The target is a HicA family toxin from an addiction module.

Target sequence: MPRLPVVKPKDLIKFFRKNGFKVARQTGSHVRLHHGDGRKITIAVHNRPLKKGTLRAILRQAEMTVEELLKGL

Starting minibinder sequence: DEYYEELFQDLATRINHLAQAPGGMSVREVRRTIRRYARKLRGASRRERREFKRNILDFVDDALFADYARIIKRIINRIL

Predicted starting complex, target first:
């Protein structure tokens, strides 16, 4: 079972942008990303690592795997 | 791995869908959803309930816009 990496919001946003997500809106410290197939995610940008549960939830909503994340970091 | 970790992941998914609703977030639907999950937690230890609540509050802070997060956190704190 692959372990979740320690990932900061900026690194996660960069990963999603490499994978077809585009910034649709930014409100304060929050960034909204849209994929052409209708997937949408929001990420608060701060300087601490994302909690493991939150990272897993965001990946689930982006319909991307831990393996894909590990390859793209 | 644990039943309550998956329950948290399920709740996070449902909250995210409600926050993305085209006509805006329905507070009534959010409240109803959180009540349903509170019932599923009846078998959880006090520690498991605290961890579940902490996990969902952390998710809401990091994955939703602040105005929606504020509303949802108030509901979570009242019900869970």
């Amino acid at each position: 079972m692959p372990r979740l990496p320690v990932v900061k919001p900026k690194d996660l946003i960069k990963f999603f942008r490499k994978n077809g997500f585009k910034v649709a809106r930014q409100t304060g410290s929050h960034v909204r990303l849209h994929h052409g197939d209708g997937r949408k995610i929001t990420i608060a940008v701060h300087n601490r690592p994302l909690k493991k549960g939150t990272l897993r939830a965001i990946l689930r909503q982006a319909e991307m795997t831990v393996e894909e994340l590990l390859k793209g970091l | 791995d644990e039943y309550y970790e998956e329950l948290f992941q399920d709740l996070a998914t449902r909250i995210n869908h409600l926050a993305q609703a085209p006509g805006g977030m329905s507070v009534r639907e959010v409240r109803r959803t959180i009540r349903r999950y509170a019932r599923k937690l009846r078998g959880a230890s006090r520690r498991e309930r605290r961890e579940f609540k902490r996990n969902i509050l952390d998710f809401v802070d990091d994955a939703l816009f602040a105005d929606y997060a504020r509303i949802i956190k108030r509901i979570i704190n009242r019900i869970l």

Every structure and binding outcome here is a computer prediction, and none has been measured in an experiment.

## Mutant 1: F8M/F65E

Does F8M/F65E undermine the predicted binding of the starting design, our first baseline? Yes, it does, so the baseline stays.

In the binder's first helix, Met8 touches target Gly53 just as Phe8 does. The binder's loop changes more: Phe65 lies against target Arg25, Thr27, His30, Arg32 and Thr42, whereas Glu65 offers only a salt bridge to Arg25. Binder Gln20 also loses its hydrogen bond to the backbone of target Lys40. A charge pair may be a poor substitute for broad packing, though the two changes are not tested separately.

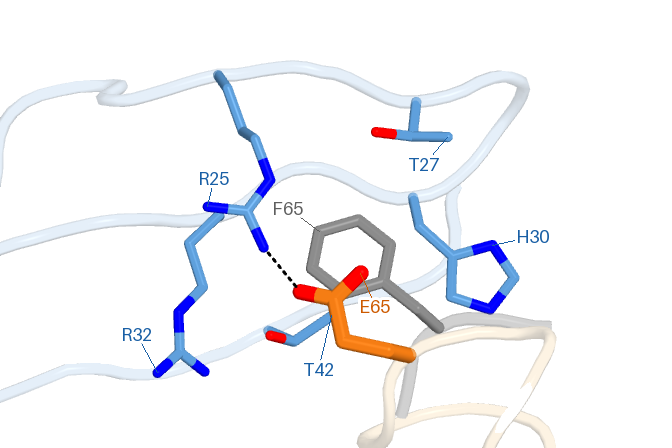
F65E near target Arg25, Thr27, His30, Arg32 and Thr42, with the old side chain gray, the new one orange and target residues blue. Each close-up shows one of several predicted models, with close polar atoms joined by dashes; only those that persist from model to model count as bonds in the text.

## Mutant 2: N16F/D58Q

How would N16F/D58Q alter the modelled interaction? Probably very little, and the baseline stands.

Binder Phe16 still touches target Gln61, without the hydrogen bond that Asn16 makes. Binder Gln58 likewise stays against target Lys51 but lacks the aspartate's salt bridge. Elsewhere, binder Gln20 moves its hydrogen bond from target Lys40 to Arg32, and binder Asp62 gains contact with target Thr54, which may offset the losses.

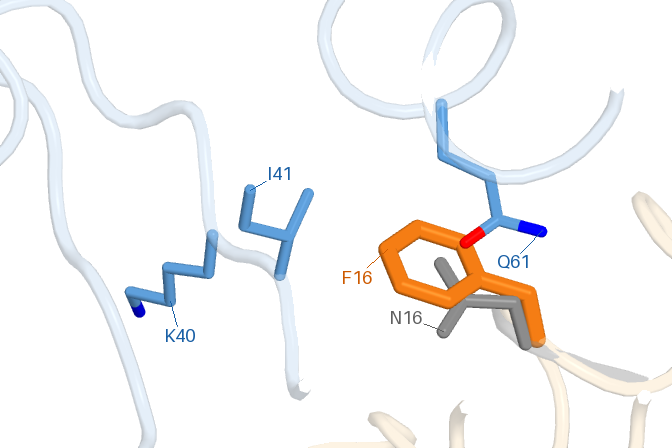
N16F beside target Lys40, Ile41 and Gln61.

## Mutant 3: D58E

Is the D58E mutant predicted to bind worse than the baseline? Yes, far worse, and it is dropped.

Asp58, in the binder's third helix, rests against target Lys51 and forms a salt bridge with it. Glutamate keeps the charge and adds a methylene group, yet the binder can no longer be placed reliably on the target. Length alone is an incomplete explanation, since the similarly long glutamine is tolerated alongside N16F.

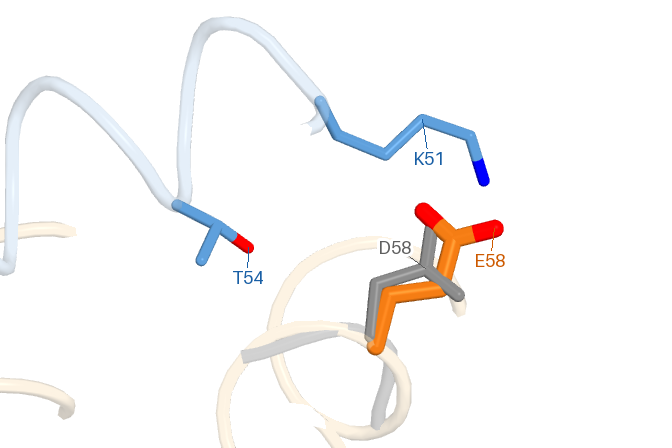
D58E overlaid on the baseline's pose, near target Lys51 and Thr54.

## Mutant 4: F65M/K73R

Is it true that F65M/K73R and the baseline are expected to bind about equally? No, the mutant is predicted to bind far better, and it becomes the baseline.

Binder Met65 keeps the phenylalanine's contacts with target His30, Arg32 and Thr42, giving up Arg25 and Thr27. Binder position 73, in the fourth helix, has no lasting contact as either lysine or arginine. Flexible methionine may fit this patch better than a rigid ring, but the gain belongs to the pair of changes.

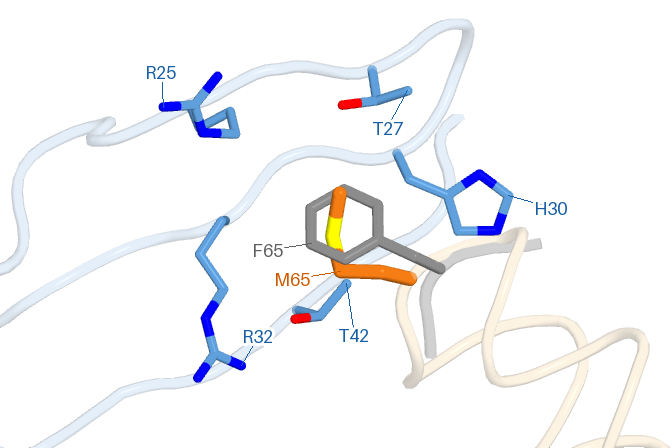
F65M among target Arg25, Thr27, His30, Arg32 and Thr42.

## Mutant 5: E29R/L64F

Does E29R/L64F undercut the baseline's computed hold on the target? Yes, severely, so neither change is kept.

Binder position 29 makes no consistent contact before or after. Binder Phe64 retains the leucine's backbone hydrogen bond to target His30, but binder Gln20 and Met65 both lose touch with target Arg32. The larger ring may shift the loop, or the charge reversal may be unwelcome near a target rich in arginine and lysine.

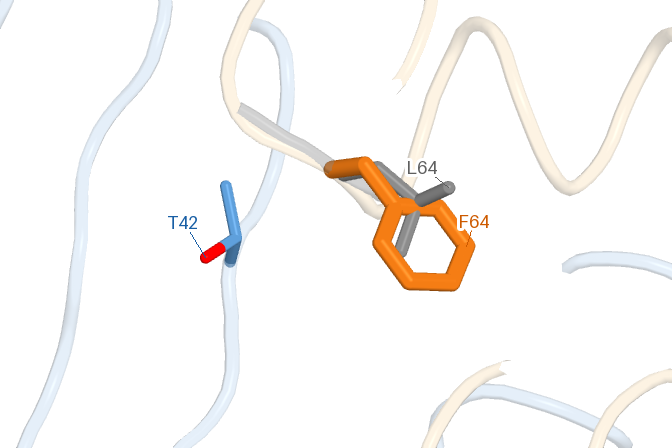
L64F with target Thr42.

## Mutant 6: E5W/D10P

What would E5W/D10P do to the predicted interaction? It would weaken it greatly, and the baseline is retained.

In the baseline, binder Glu5 and Asp10 only graze target Arg56 and Arg60, respectively. The mutant has no dependable bound position, so its contacts cannot be read. Proline lacks the backbone hydrogen that a helix relies on and could disrupt the first helix, though the bulky tryptophan may also contribute.

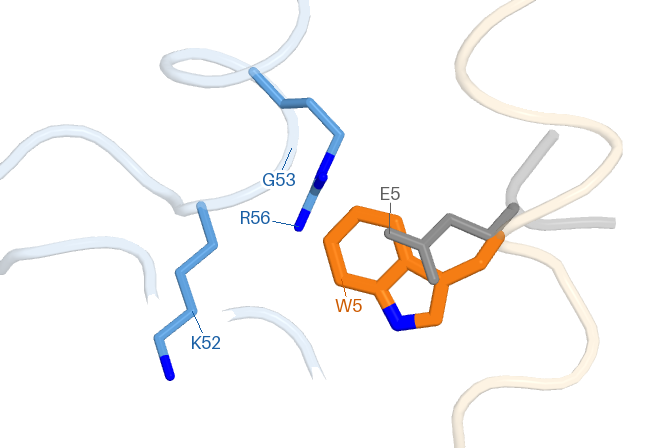
E5W near target Lys52, Gly53 and Arg56.

## Mutant 7: Q20W

Is Q20W a poorer binder than the baseline in the prediction? Yes, it is poorer, and it is set aside.

Binder Gln20 leans on target Arg32 and hydrogen bonds to the backbone of target Lys40. Tryptophan touches target Arg32, Lys40 and Ile41 but lacks that bond. Wider contact apparently fails to make up for a well-placed polar group.

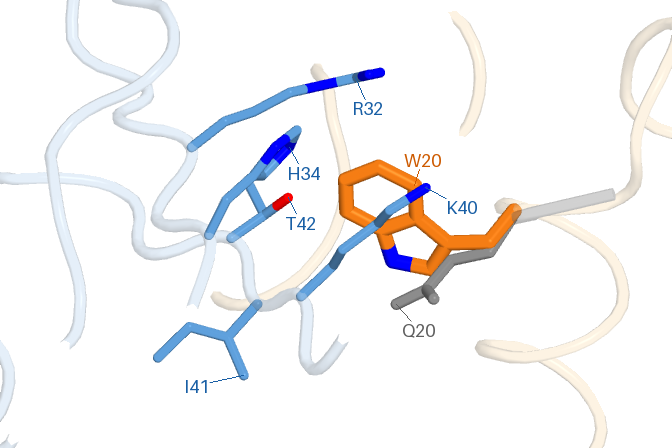
Q20W beside target Arg32, His34, Lys40, Ile41 and Thr42.

## Mutant 8: E5W/N16Q

True or false: E5W/N16Q roughly matches the baseline in modelled binding? False. It falls far short and is discarded.

In the baseline, binder Glu5 brushes target Arg56 and binder Asn16 sits against target Gln61. With both replaced, the binder's placement becomes uncertain. The same happens with E5W/D10P, which casts suspicion on tryptophan, although neither mutant isolates it.

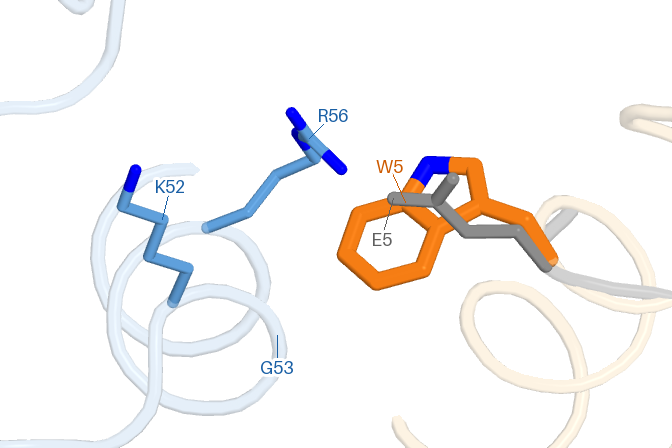
E5W superimposed on the baseline's pose, near target Lys52, Gly53 and Arg56.

## Mutant 9: Y68D

Does Y68D undermine what the baseline already does well? No, it improves predicted binding, and the new baseline carries F65M/Y68D/K73R.

Neither Tyr68 nor Asp68, in the binder's fourth helix, makes a persistent contact with the target, so contacts do not explain the gain. One possibility is a longer-range attraction between the added negative charge and the positively charged target.

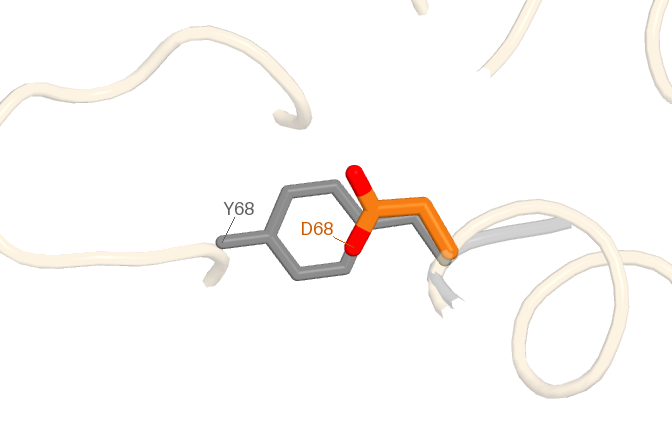
Y68D, with no target residue close enough to be drawn.

## Mutant 10: Q9F/Q20Y

How would Q9F/Q20Y affect the computed interaction? It would weaken it sharply, so the baseline stays.

Binder Gln9 hydrogen bonds to the backbone of target Gly53 and Ala57 while lying against Arg56, Ala57 and Arg60 of that helix. Phenylalanine keeps the packing but cannot make those bonds, and the salt bridge from binder Glu5 to target Arg56 also disappears.

Binder Tyr20 trades the glutamine's bond to target Lys40 for bonds to Ile41 and Thr42, and the backbone of binder Ala12 gains one to target Gln61. These gains may be outweighed by the losses around binder position 9, though either change could be responsible.

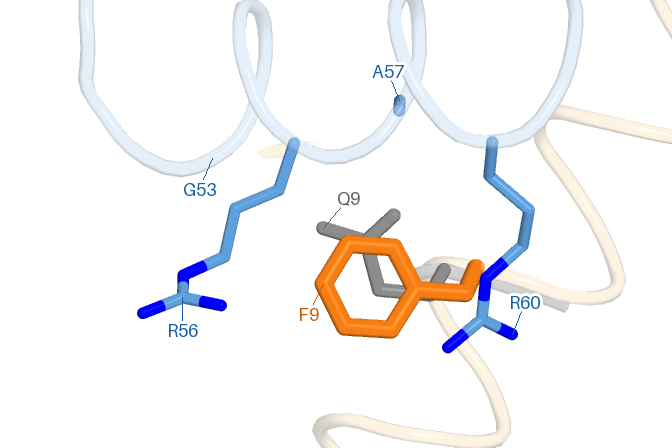
Q9F facing target Gly53, Arg56, Ala57 and Arg60.

## Mutant 11: A66L

Is A66L expected to bind worse than the baseline? No, the two are comparable, and alanine is kept.

Binder Ala66 and Leu66 both touch target His30, while binder Gln20 loses contact with target Arg32 in the mutant. The larger side chain finds no new partner, which may be why it brings no clear benefit.

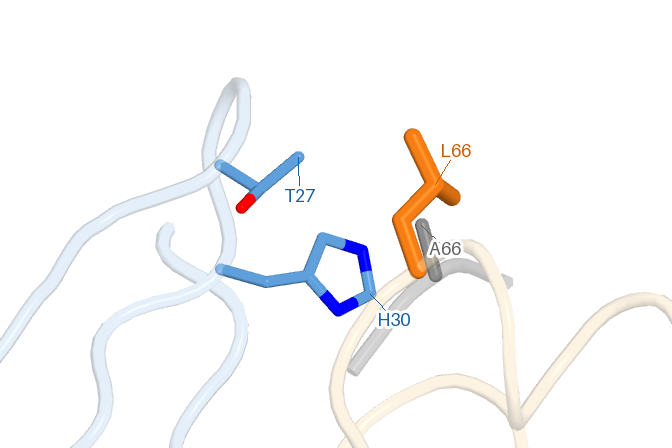
A66L next to target Thr27 and His30.

## Mutant 12: A63Y

Is it fair to say that A63Y and the baseline have similar predicted binding? No, the mutant fares far worse and is not kept.

Ala63, in the binder's third helix, nestles against target Ile58. Tyrosine also reaches target Ile41, Thr42 and Gln61, and new contacts appear elsewhere, including a salt bridge from binder Asp10 to target Arg60. However, binder Met65 loses target Arg32 and Thr42, and binder Ala66 loses target His30. The ring probably needs more room than the site offers and displaces the neighboring loop.

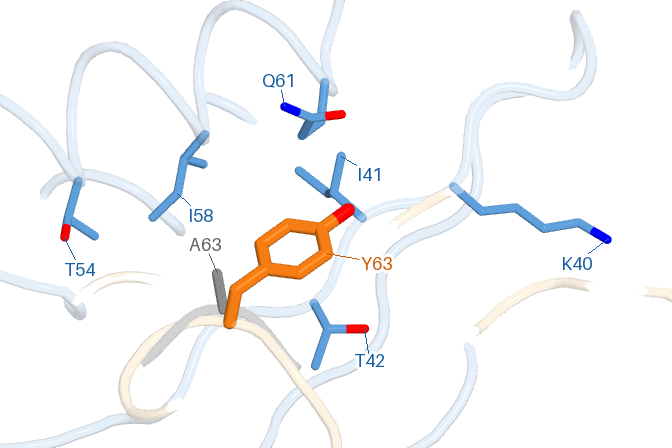
A63Y among target Lys40, Ile41, Thr42, Thr54, Ile58 and Gln61.

## Mutant 13: E5T

Does E5T erode the baseline's modelled binding? No, it keeps pace, without replacing the baseline.

Binder Glu5 forms a salt bridge with target Arg56, while threonine makes no regular contact. The bridge seems to contribute little, as is common for charge pairs exposed to water.

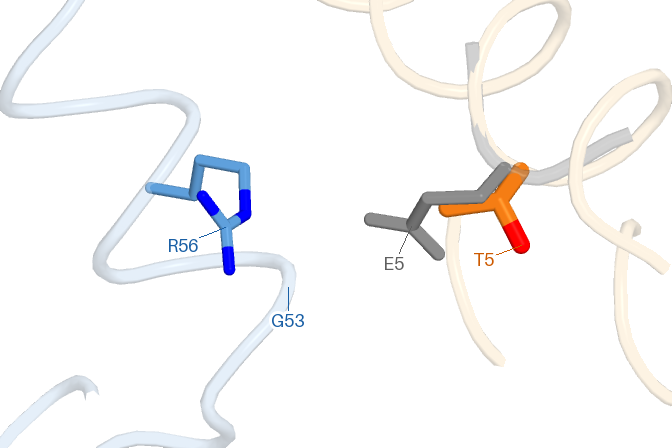
E5T near target Gly53 and Arg56.

## Mutant 14: Q9F

What would Q9F alone do to the predicted interaction? It would weaken it greatly, so glutamine stays.

Binder Phe9 again lies against target Arg56, Ala57 and Arg60 without bonding to the backbone of Gly53 and Ala57. Binder Phe8 gains contact with target Ala57, and binder Gln20 shifts its packing from target Arg32 to Lys40. Q9F is thus enough for a large setback without Q20Y, suggesting that the glutamine's hydrogen bonds anchor the first helix.

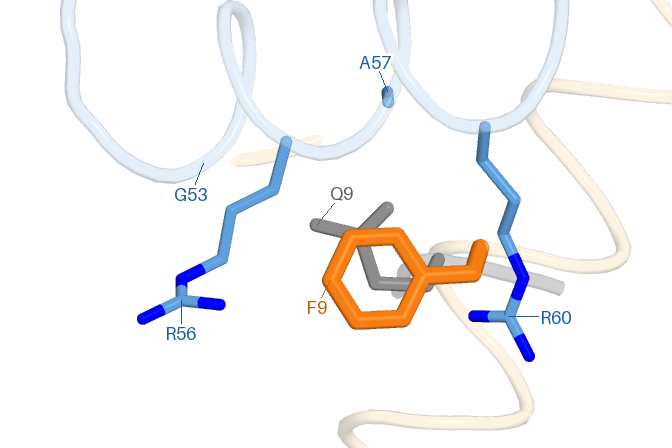
Q9F against target Gly53, Arg56, Ala57 and Arg60.

## Mutant 15: N16S

Is N16S computed to bind less well than the baseline? No, they are about level, and the baseline stands.

Binder Asn16 touches target Gln61, and serine keeps that contact while adding a hydrogen bond to it. Such a bond may merely replace one with water, which also fits the tolerance of phenylalanine here in N16F/D58Q.

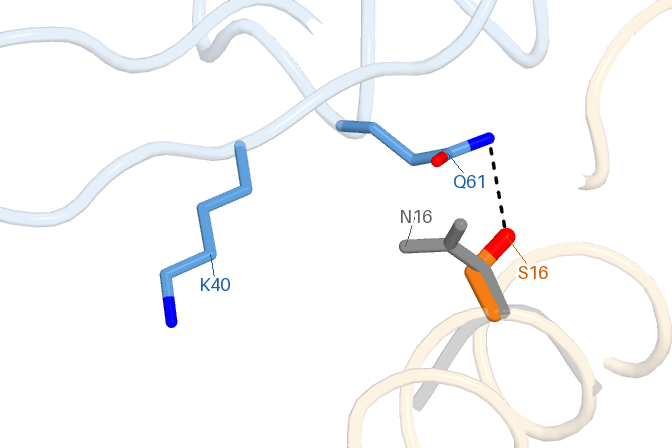
N16S beside target Lys40 and Gln61.

## Mutant 16: E5A

True or false: E5A and the baseline are predicted to bind about equally? True, and the baseline is unchanged.

Like threonine, alanine at binder position 5 gives up the salt bridge to target Arg56 at no clear cost. The setbacks in the E5W mutants therefore probably stem from tryptophan's bulk or the accompanying changes, rather than from losing glutamate.

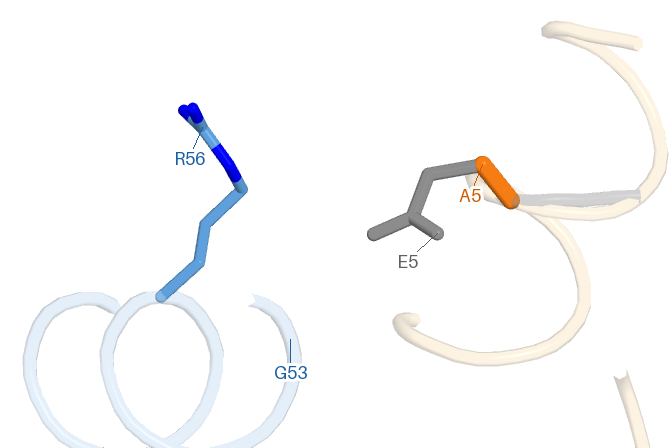
E5A near target Gly53 and Arg56.

## What the predictions favor

The best design is F65M/Y68D/K73R, which has a confidently modelled interface and is predicted to bind far better than the start.

Final sequence: DEYYEELFQDLATRINHLAQAPGGMSVREVRRTIRRYARKLRGASRRERREFKRNILDFVDDALMADDARIIRRIINRIL

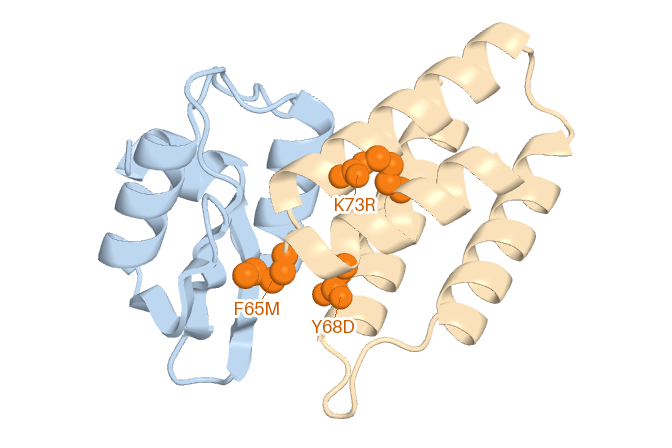
The whole final complex, with the target pale blue, the binder pale orange and the side chains that differ from the start as orange spheres.

In the binder's first helix, the predictions favor side chains that hydrogen bond to the target's backbone: Gln9 above all, reaching target Gly53 and Ala57, and Gln20, reaching target Lys40. Every mutant with an aromatic ring at either position fares worse. Binder positions 5 and 16 accept smaller residues, though both mutants containing Trp5 do poorly, and proline within this helix is a likely risk.

In the third helix, the predictions favor a small binder Ala63 against target Ile58, and aspartate over glutamate at binder position 58, facing target Lys51. Binder Phe59 and Asp62 supply further packing and hydrogen bonds, but no alternatives are tested.

In the binder's following loop, the favored design has Leu64 bonding through its backbone to target His30, and a flexible, nonpolar Met65 against target His30, Arg32 and Thr42. Met65 is only tested together with binder Arg73, and binder Asp68 helps without direct contact. Overall, the predictions favor preserving these close fits and avoiding bulky replacements that disturb them, even when the larger side chain touches more of the target.